Client: The target is the AroM protein from Bacillales. Where does the binder, a nanobody, sit on it?

Target sequence: MRHSKIAIVTIGQAPRKDMAEDIQQLREAGLQVQEVGVLDLLSPSEIATLAPSSVDTDILVTLLTNGQQVKLSKQKLMPYIQTCISNLHEFTWVLLMCTGDFTNKLPFKNLLLPDRMMINLVKGLQTELVLGLIGPEPDQQTTVAEKWQKAQFAVSFSASSPYHFNAQDLLTKAQQLEDHGADLLILDCMGYSTTMKNTIKDKLNIPIIVPREAVFTILKAIC

Starting nanobody: QVQLQESGGGLVQPGGSLRLSCSASGSGYAIAIMGWYRQALGKQRELVANIGSNGRTKYIDSVKGRFTISRDNAKNMVYLQMNSLKPEDTAVYFCNAKAYNRSEVGPPYDYWGQGTQVTVSS

Structure prediction before any mutation:
């Protein structure tokens, strides 16, 4: 049987221990998976130089192998992402494990972008949805909301980090978005798990999209 | 801006029925929730019922089983069917819409109608 060779690229450091079970399930489905971290070869002092400054508006949040959540300037990180992915031409697919907006900025033919995948998935559902967005940090609100607004959705945003997971906080934030009339909840980070969704789904009356769950389901279907 | 226009209030005997209607209009807005509040003389405005675009409803306990809220998303209309009316239902009824400005990020805005009087008297 043919096996697809998949590179999973985290914008932080590999391996992602918080994703280990999900990645193992891809391997059990027959995929050859290699994890790669954009920051794998950087020292702590070099990583610190990638922190957002006061003028950075596009902030990414990720996890280091020591379990530390970090904020990174997307602008400063971009050359490292480009270099990392350019070295992965041998893979069938390269999945960038970030829901950040990289459309038209990473022109690699074998690159899968969760942001592009999720926006088009939701557009395929309905064009008149009010979206409740949950992301890792409050200062990501503008950037996360703008990518969905460009896709013509009305949006609201709340923060509840998947890297400092608190089920009650997630539920409170999700219920507030539902109470404000959201039609669909999106946990807009690749760090959110199906398990996290399952702690809240039975207490809500709107559907919930977990990008990692959706993307991994698609990978299993097409590979 | 969302504009709301109510109709259907009036005088009715106890045990009678009324149907309130409200239309909403507003370019550039997504109307997420529509509903009815009421304010009796000398009292604070209270929620009566609301309904989301997905059809989910919420009622205060005192009207459950007697009042039915419904919504026509295509026409941006909300209706309140009020059956088995009691004198304690006498109030000014206000249409409400919670609407998102499509150009902004944040919680929805509340918009209100002018109110329509419902009077239940023997």
């Amino acid at each position: 049987m043919r096996h697809s060779k998949i590179a999973i690229v985290t914008i932080g450091q590999a391996p992602r221990k918080d994703m280990a079970e999900d990645i193992q399930q891809l391997r059990e489905a027959g995929l050859q998976v290699q994890e790669v971290g954009v920051l794998d070869l950087l020292s702590p002092s070099e990583i610190a130089t990638l922190a957002p400054s006061s003028v950075d508006t596009d902030i990414l949040v990720t996890l280091l192998t020591n379990g530390q959540q970090v904020k990174l300037s997307k602008q400063k990180l971009m050359p490292y992402i480009q270099t990392c992915i350019s070295n992965l031409h041998e893979f069938t697919w390269v999945l960038l494990m970030c829901t950040g907006d990289f459309t038209n900025k990473l022109p690699f033919k074998n690159l899968l972008l969760p942001d592009r995948m999720m926006i088009n998935l939701v557009k395929g559902l309905q064009t008149e949805l009010v979206l409740g967005l949950i992301g890792p940090e409050p200062d990501q609100q503008t950037t996360v909301a703008e990518k969905w607004q460009k896709a013509q959705f009305a949006v609201s945003f709340s923060a509840s980090s998947p890297y400092h997971f608190n089920a009650q906080d997630l539920l409170t934030k999700a219920q507030q978005l539902e109470d404000h009339g959201a039609d669909l909840l999106i946990l807009d980070c690749m760090g959110y798990s199906t398990t996290m969704k399952n702690t809240i789904k039975d207490k809500l009356n709107i559907p919930i999209i977990v990008p990692r769950e959706a993307v991994f389901t698609i990978l299993k279907a097409i590979c | 801006q969302v504009q709301l226009q109510e109709s259907g209030g009036g005088l009715v005997q106890p045990g009678g029925s009324l149907r309130l209607s409200c239309s909403a209009s507003g370019s550039g807005y997504a109307i997420a929730i529509m509903g009815w509040y009421r304010q009796a003389l000398g009292k604070q405005r209270e929620l009566v019922a609301n309904i989301g675009s997905n059809g989910r409803t919420k009622y205060i306990d005192s009207v459950k089983g007697r009042f039915t809220i419904s919504r026509d998303n295509a026409k941006n209309m909300v209706y309140l069917q009020m059956n088995s009316l009691k004198p304690e239902d006498t109030a000014v009824y206000f249409c409400n819409a919670k609407a998102y400005n499509r150009s902004e990020v944040g919680p929805p805005y509340d918009y209100w109608g002018q109110g329509t009087q419902v009077t239940v008297s023997s």

Consultant: It sits across a patch of strands, helices and loops, where hydrophobic residues lie near acidic ones. The structures and binding effects are all model predictions, and experiments might show otherwise. Numbering is sequential along each chain, with no antibody scheme.

Client: What does p.Ser103Ala do? In CDR3, Ser103 only grazes the target's Gln149.

Consultant: It is predicted to be neutral, so the starting sequence remains the working design. Alanine grazes Gln149 too, suggesting that the hydroxyl adds little.

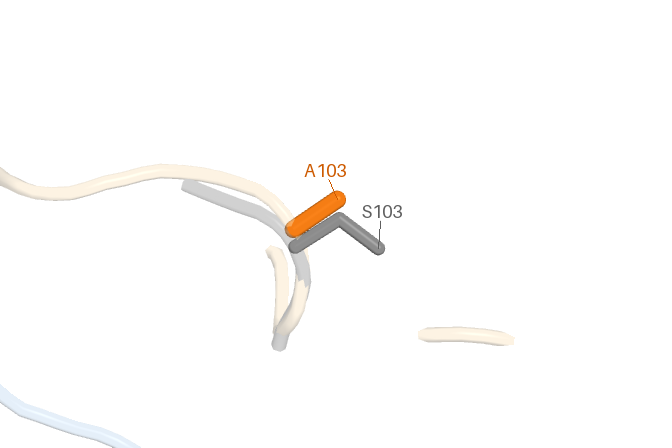
The p.Ser103Ala site, with the old side chain gray and the new one orange; target residues, blue in close-ups, are too distant to appear here. The close-ups each come from a single predicted structure, whose polar contacts are dashed; some don't hold up in repeat predictions, and the text doesn't count them.

Client: What about p.Tyr100Ser with p.Gly106Ile? In CDR3, Tyr100 rests against target Val130, Val155, Ser156 and His180 and hydrogen-bonds to the His180 backbone. The Gly106 backbone bonds to target Ser156.

Consultant: This mutant ranks far worse and is dropped. It cannot be placed reliably on the target, so its contacts are unknown. Losing the ring, crowding the glycine position, or both could be responsible.

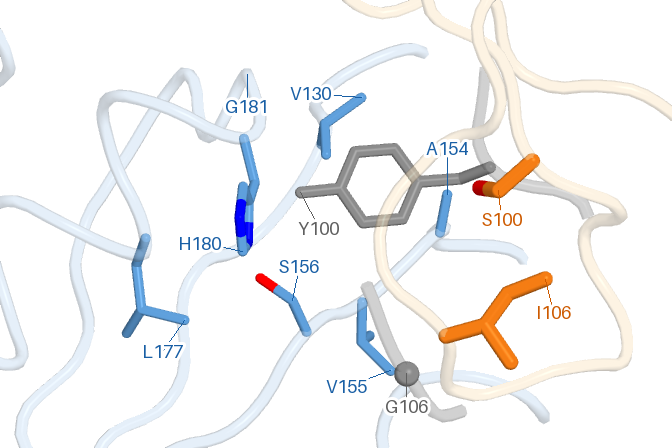
Substitutions p.Tyr100Ser and p.Gly106Ile, with target Val130, Val155, Ser156 and His180.

Client: And p.Ser53Arg in CDR2, where serine hydrogen-bonds to target Asp183?

Consultant: It comes out ahead in the prediction and becomes the working design. Arginine lies against Asp183, forms a salt bridge with it and hydrogen-bonds to the backbone of target Glu128. Its length and positive charge probably suit these acidic loops. Elsewhere, binder Arg56 gains a salt bridge to target Glu178, and binder Val105 meets target Val155.

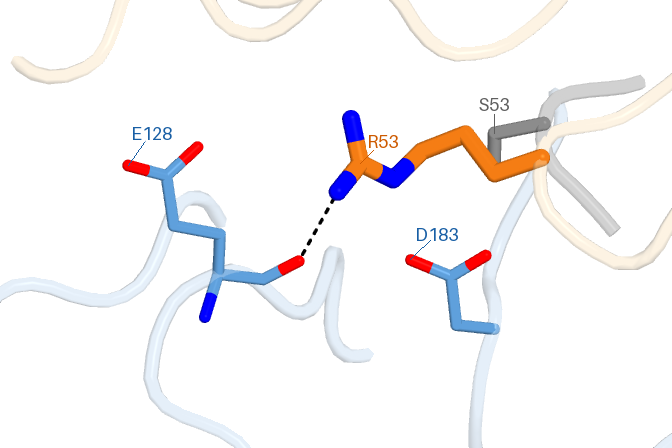
Substitution p.Ser53Arg, with target Glu128 and Asp183.

Client: Besides that salt bridge, Arg56 in CDR2 leans on target Glu178 and Asn205. How does p.Arg56His fare?

Consultant: The modelled interaction gets stronger, and His56 is kept. It sits against Asn205 and hydrogen-bonds to its backbone. A better fit to that loop may outweigh the lost salt bridge.

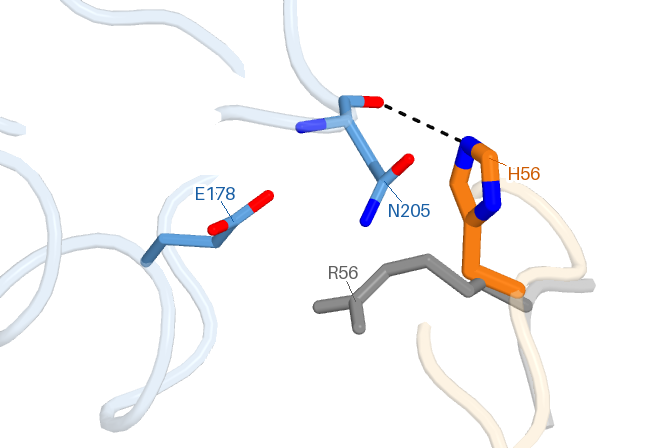
Substitution p.Arg56His, with target Glu178 and Asn205.

Client: Asn101 in CDR3 has no lasting contact with the target. Does p.Asn101Asp matter?

Consultant: The mutant ranks about the same and is not adopted. Aspartate finds no steady partner either, which may explain the tie, although binder His56 gains a hydrogen bond to target Asn205.

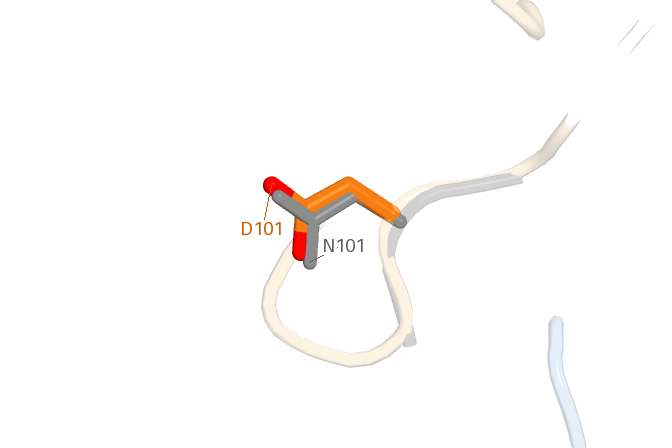
Substitution p.Asn101Asp, with no target residue near enough to draw.

Client: What about p.Gly106Gln? Gly106 now makes a backbone-to-backbone hydrogen bond with target Val155.

Consultant: That is predicted to impair binding, so glycine stays. Glutamine only brushes target Val155 and Ser156, and the bond is gone. A side chain here probably keeps CDR3 from closely approaching the strand.

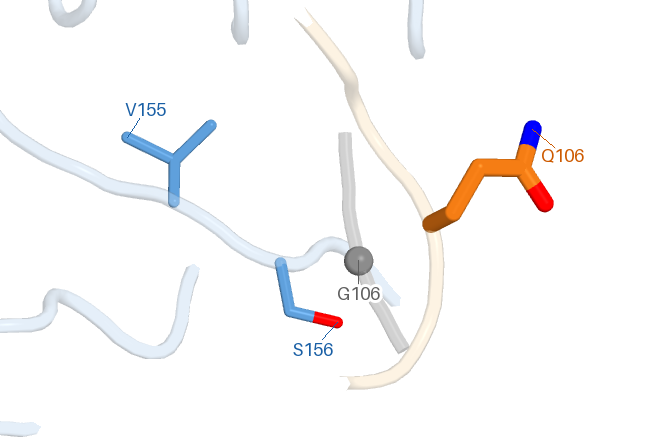
Substitution p.Gly106Gln, with target Val155 and Ser156.

Client: Suppose p.Arg53Lys comes with p.Arg56His changed further, as p.His56Gln. Arg53 links target Glu128 and Asp183, while His56 engages target Asn205.

Consultant: The pair comes out level in the prediction, leaving the working design unchanged. Lysine keeps the Glu128 backbone bond and the Asp183 salt bridge. Glutamine touches Asn205 without the backbone bond. Either long, positive side chain seems to serve at 53, though lysine is not assessed alone.

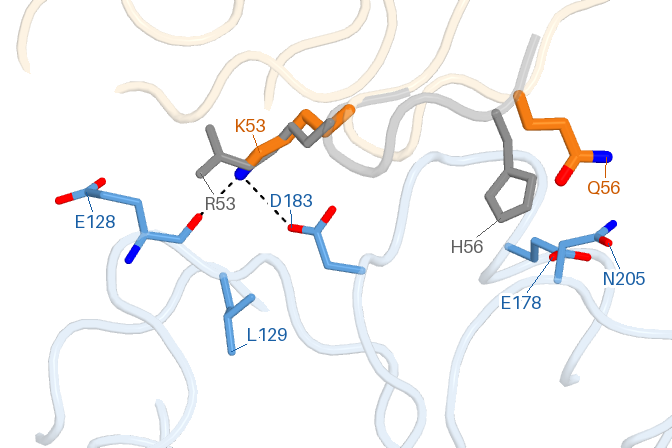
Substitutions p.Arg53Lys and p.His56Gln, with target Glu128, Asp183 and Asn205.

Client: How about p.Gly52Lys with p.Ser103Leu? Gly52 in CDR2 has no steady partner, and Ser103 skims target Gln149.

Consultant: Together they are predicted to be beneficial, and both enter the working design. Lys52 hydrogen-bonds to the backbone of target Glu178, while Leu103 still only skims Gln149. Binder Lys58 loses a salt bridge to target Asp179. The new bond is a plausible reason, but neither substitution can be credited separately.

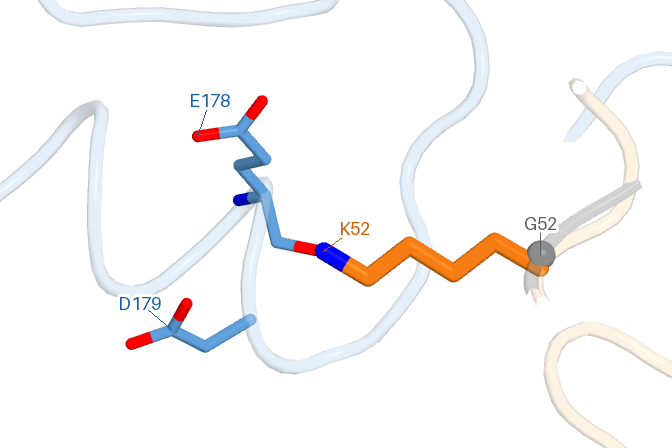
Substitution p.Gly52Lys, with target Glu178 and Asp179.

Client: What does p.Arg53Tyr do, given arginine's bonds to target Asp183 and the Glu128 backbone?

Consultant: The modelled interaction gets weaker, so arginine remains. Tyrosine lies against Glu128 but makes neither bond, and binder Asn54 loses its hydrogen bond to the backbone of target Asn205. An uncharged ring apparently cannot replace those polar links.

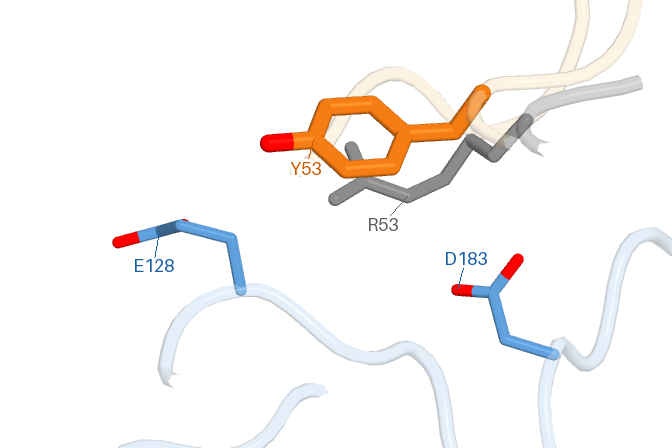
Substitution p.Arg53Tyr, with target Glu128 and Asp183.

Client: And p.Ile33Thr with p.Tyr100Arg? Ile33 in CDR1 rests on target His180 and Gly181. Tyr100 has its original contacts, plus target Ala154.

Consultant: This mutant comes out far behind in the prediction and is set aside. Threonine hardly reaches Gly181. Arginine hydrogen-bonds to the backbones of target Val155 and His180 but lacks the ring's packing, and binder Gly106 loses its bond to Val155. New packing by binder Lys52 on target Glu178 and binder Pro107 on His180 does not compensate. Lost hydrophobic contact is a likely cause, though each substitution's share is unclear.

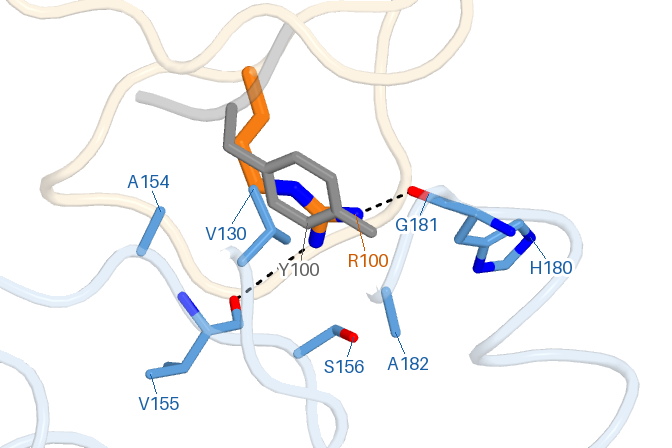
Substitution p.Tyr100Arg, with target Val130, Ala154, Val155, Ser156 and His180.

Client: Ala30 in CDR1 lightly touches target Val130 and Ala154. What happens with p.Ala30Val?

Consultant: Predicted binding is essentially unchanged, and alanine stays. Valine fits against target Glu128, Val130 and Ala154, and binder Tyr100 gains a hydrogen bond to target Ser156. The contacts do not explain why no benefit follows.

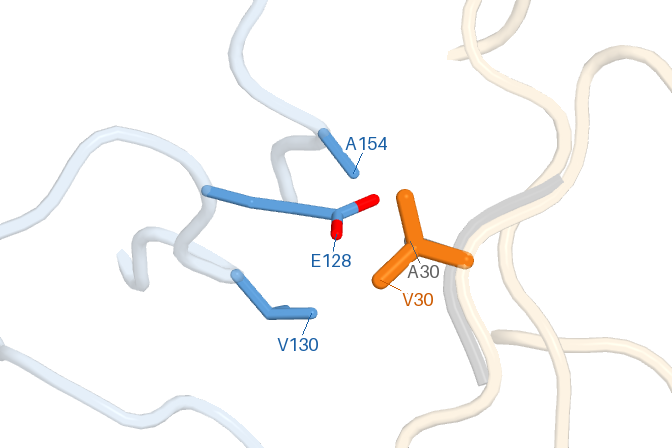
Substitution p.Ala30Val, with target Glu128, Val130 and Ala154.

Client: What of p.His56Thr? In the current working design, His56 only brushes target Asn205.

Consultant: It is predicted to be neutral and is not carried forward. Threonine has no steady target contact, but histidine probably has little left to lose by now.

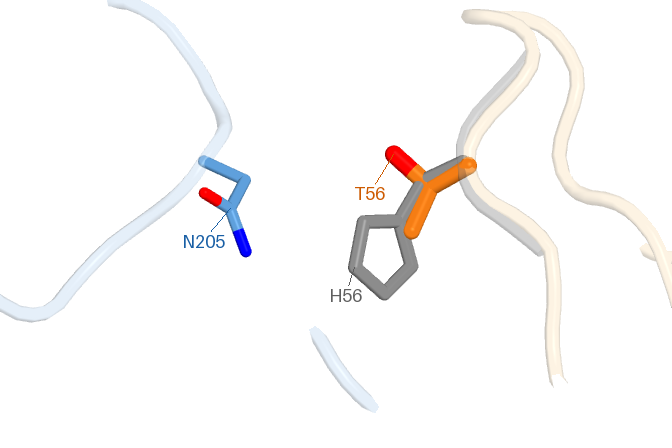
Substitution p.His56Thr, with target Asn205.

Client: How do p.Tyr100Ile and p.Glu104His fare together? Tyr100 spans the target surface from Val130 to His180, and the Glu104 backbone hydrogen-bonds to target Gln149.

Consultant: The mutant ranks worse, so the working design stands. His104 keeps the backbone bond, but Ile100 packs only against target Ala154. Binder Val105 loses its packing with target Val155 and Ser156, and binder Gly106 its bond to Val155, although binder Arg102 gains a backbone bond to Gln149. Losing the ring may shift CDR3, but an effect of His104 cannot be excluded.

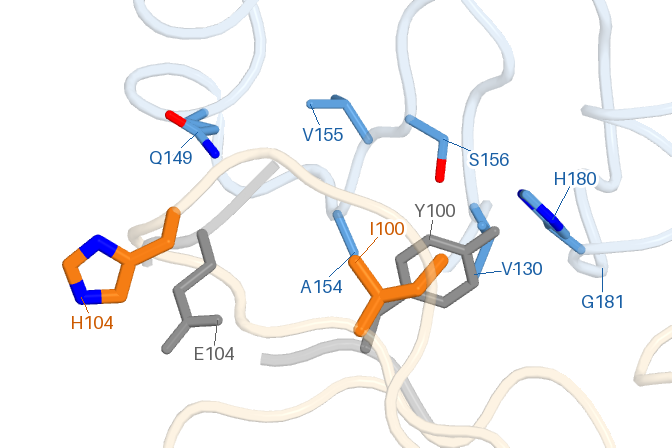
Substitutions p.Tyr100Ile and p.Glu104His, with target Val130, Gln149, Ala154 and His180.

Client: What about p.Arg53Ser, putting the starting residue where arginine joins target Glu128 and Asp183?

Consultant: The reversal is predicted to be deleterious, and arginine is retained. Serine hydrogen-bonds to Asp183, but the salt bridge and the Glu128 bond disappear, as does the bond from binder Asn54 to target Asn205. This again suggests that reach and charge matter here.

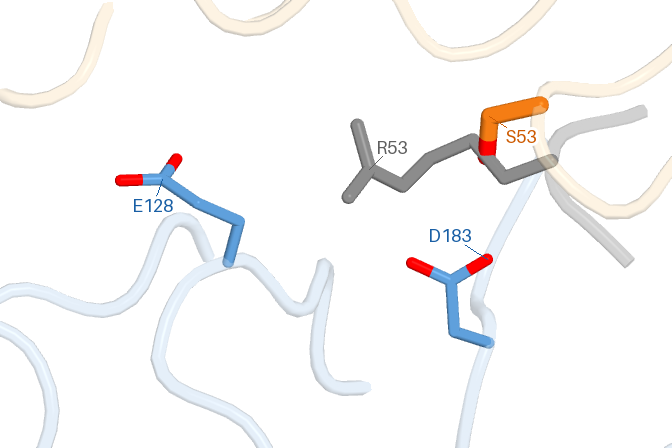
Substitution p.Arg53Ser, with target Glu128 and Asp183.

Client: And p.Val105Leu? Val105 in CDR3 nestles among target Gln141, Ala145, Val155 and Ser156.

Consultant: The modelled interaction gets much weaker, so valine stays. Leucine keeps the helix contacts, Gln141 and Ala145, but loses the strand contacts, and binder Gly106 no longer bonds to Val155. The longer side chain probably lifts CDR3 off the strand, even though the chemical change is small.

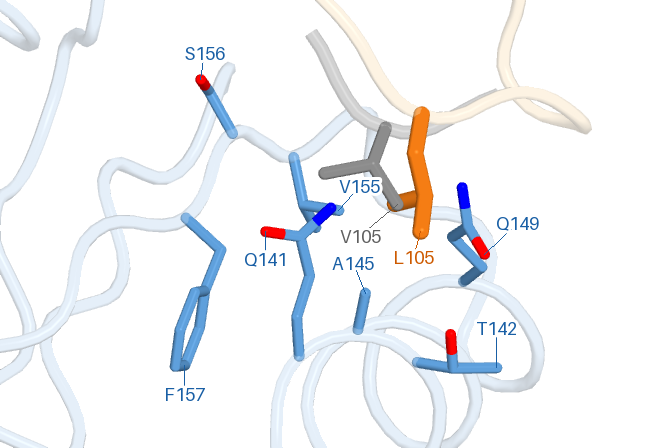
Substitution p.Val105Leu, with target Gln141, Ala145, Val155 and Ser156.

Client: Which design is best overall?

Consultant: The one carrying p.Gly52Lys, p.Ser53Arg, p.Arg56His and p.Ser103Leu. It ranks far better than the start, and its interface is predicted with confidence.

Final nanobody: QVQLQESGGGLVQPGGSLRLSCSASGSGYAIAIMGWYRQALGKQRELVANIKRNGHTKYIDSVKGRFTISRDNAKNMVYLQMNSLKPEDTAVYFCNAKAYNRLEVGPPYDYWGQGTQVTVSS

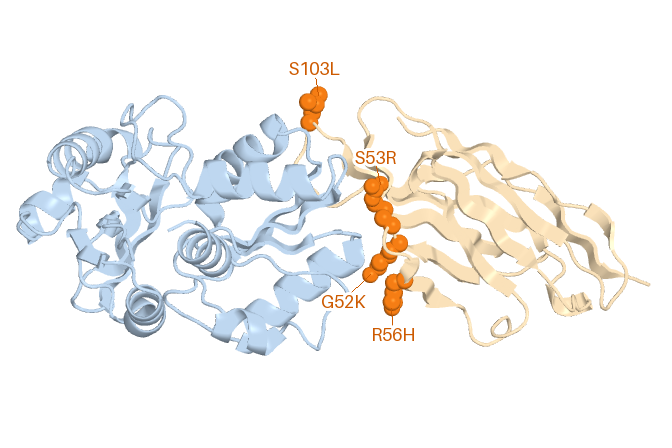
The whole final complex, with the target pale blue, the binder pale orange and side chains that differ from the start as orange spheres.

Client: So what does this target want from a binder?

Consultant: The predictions favor a CDR3 lying close against the target strand around Val155. That means aromatic Tyr100, compact Val105 and no side chain at Gly106. The evidence is direct for 105 and 106, whereas Tyr100 changes only in pairs, all of which rank worse. Binder Ala32, Ile33 and Pro108 add packing around target His180 and Gly181.

In CDR2, they favor a long, positive side chain at 53, reaching target Asp183 and the Glu128 backbone. Histidine is preferred to arginine at 56, though that position later tolerates threonine. Binder Lys52 and Leu103 are favored as a pair, while modest substitutions at 30, 101 and 103 make little difference. The predictions argue against serine or tyrosine at 53, giving up the ring at 100, and extra bulk at 105 or 106.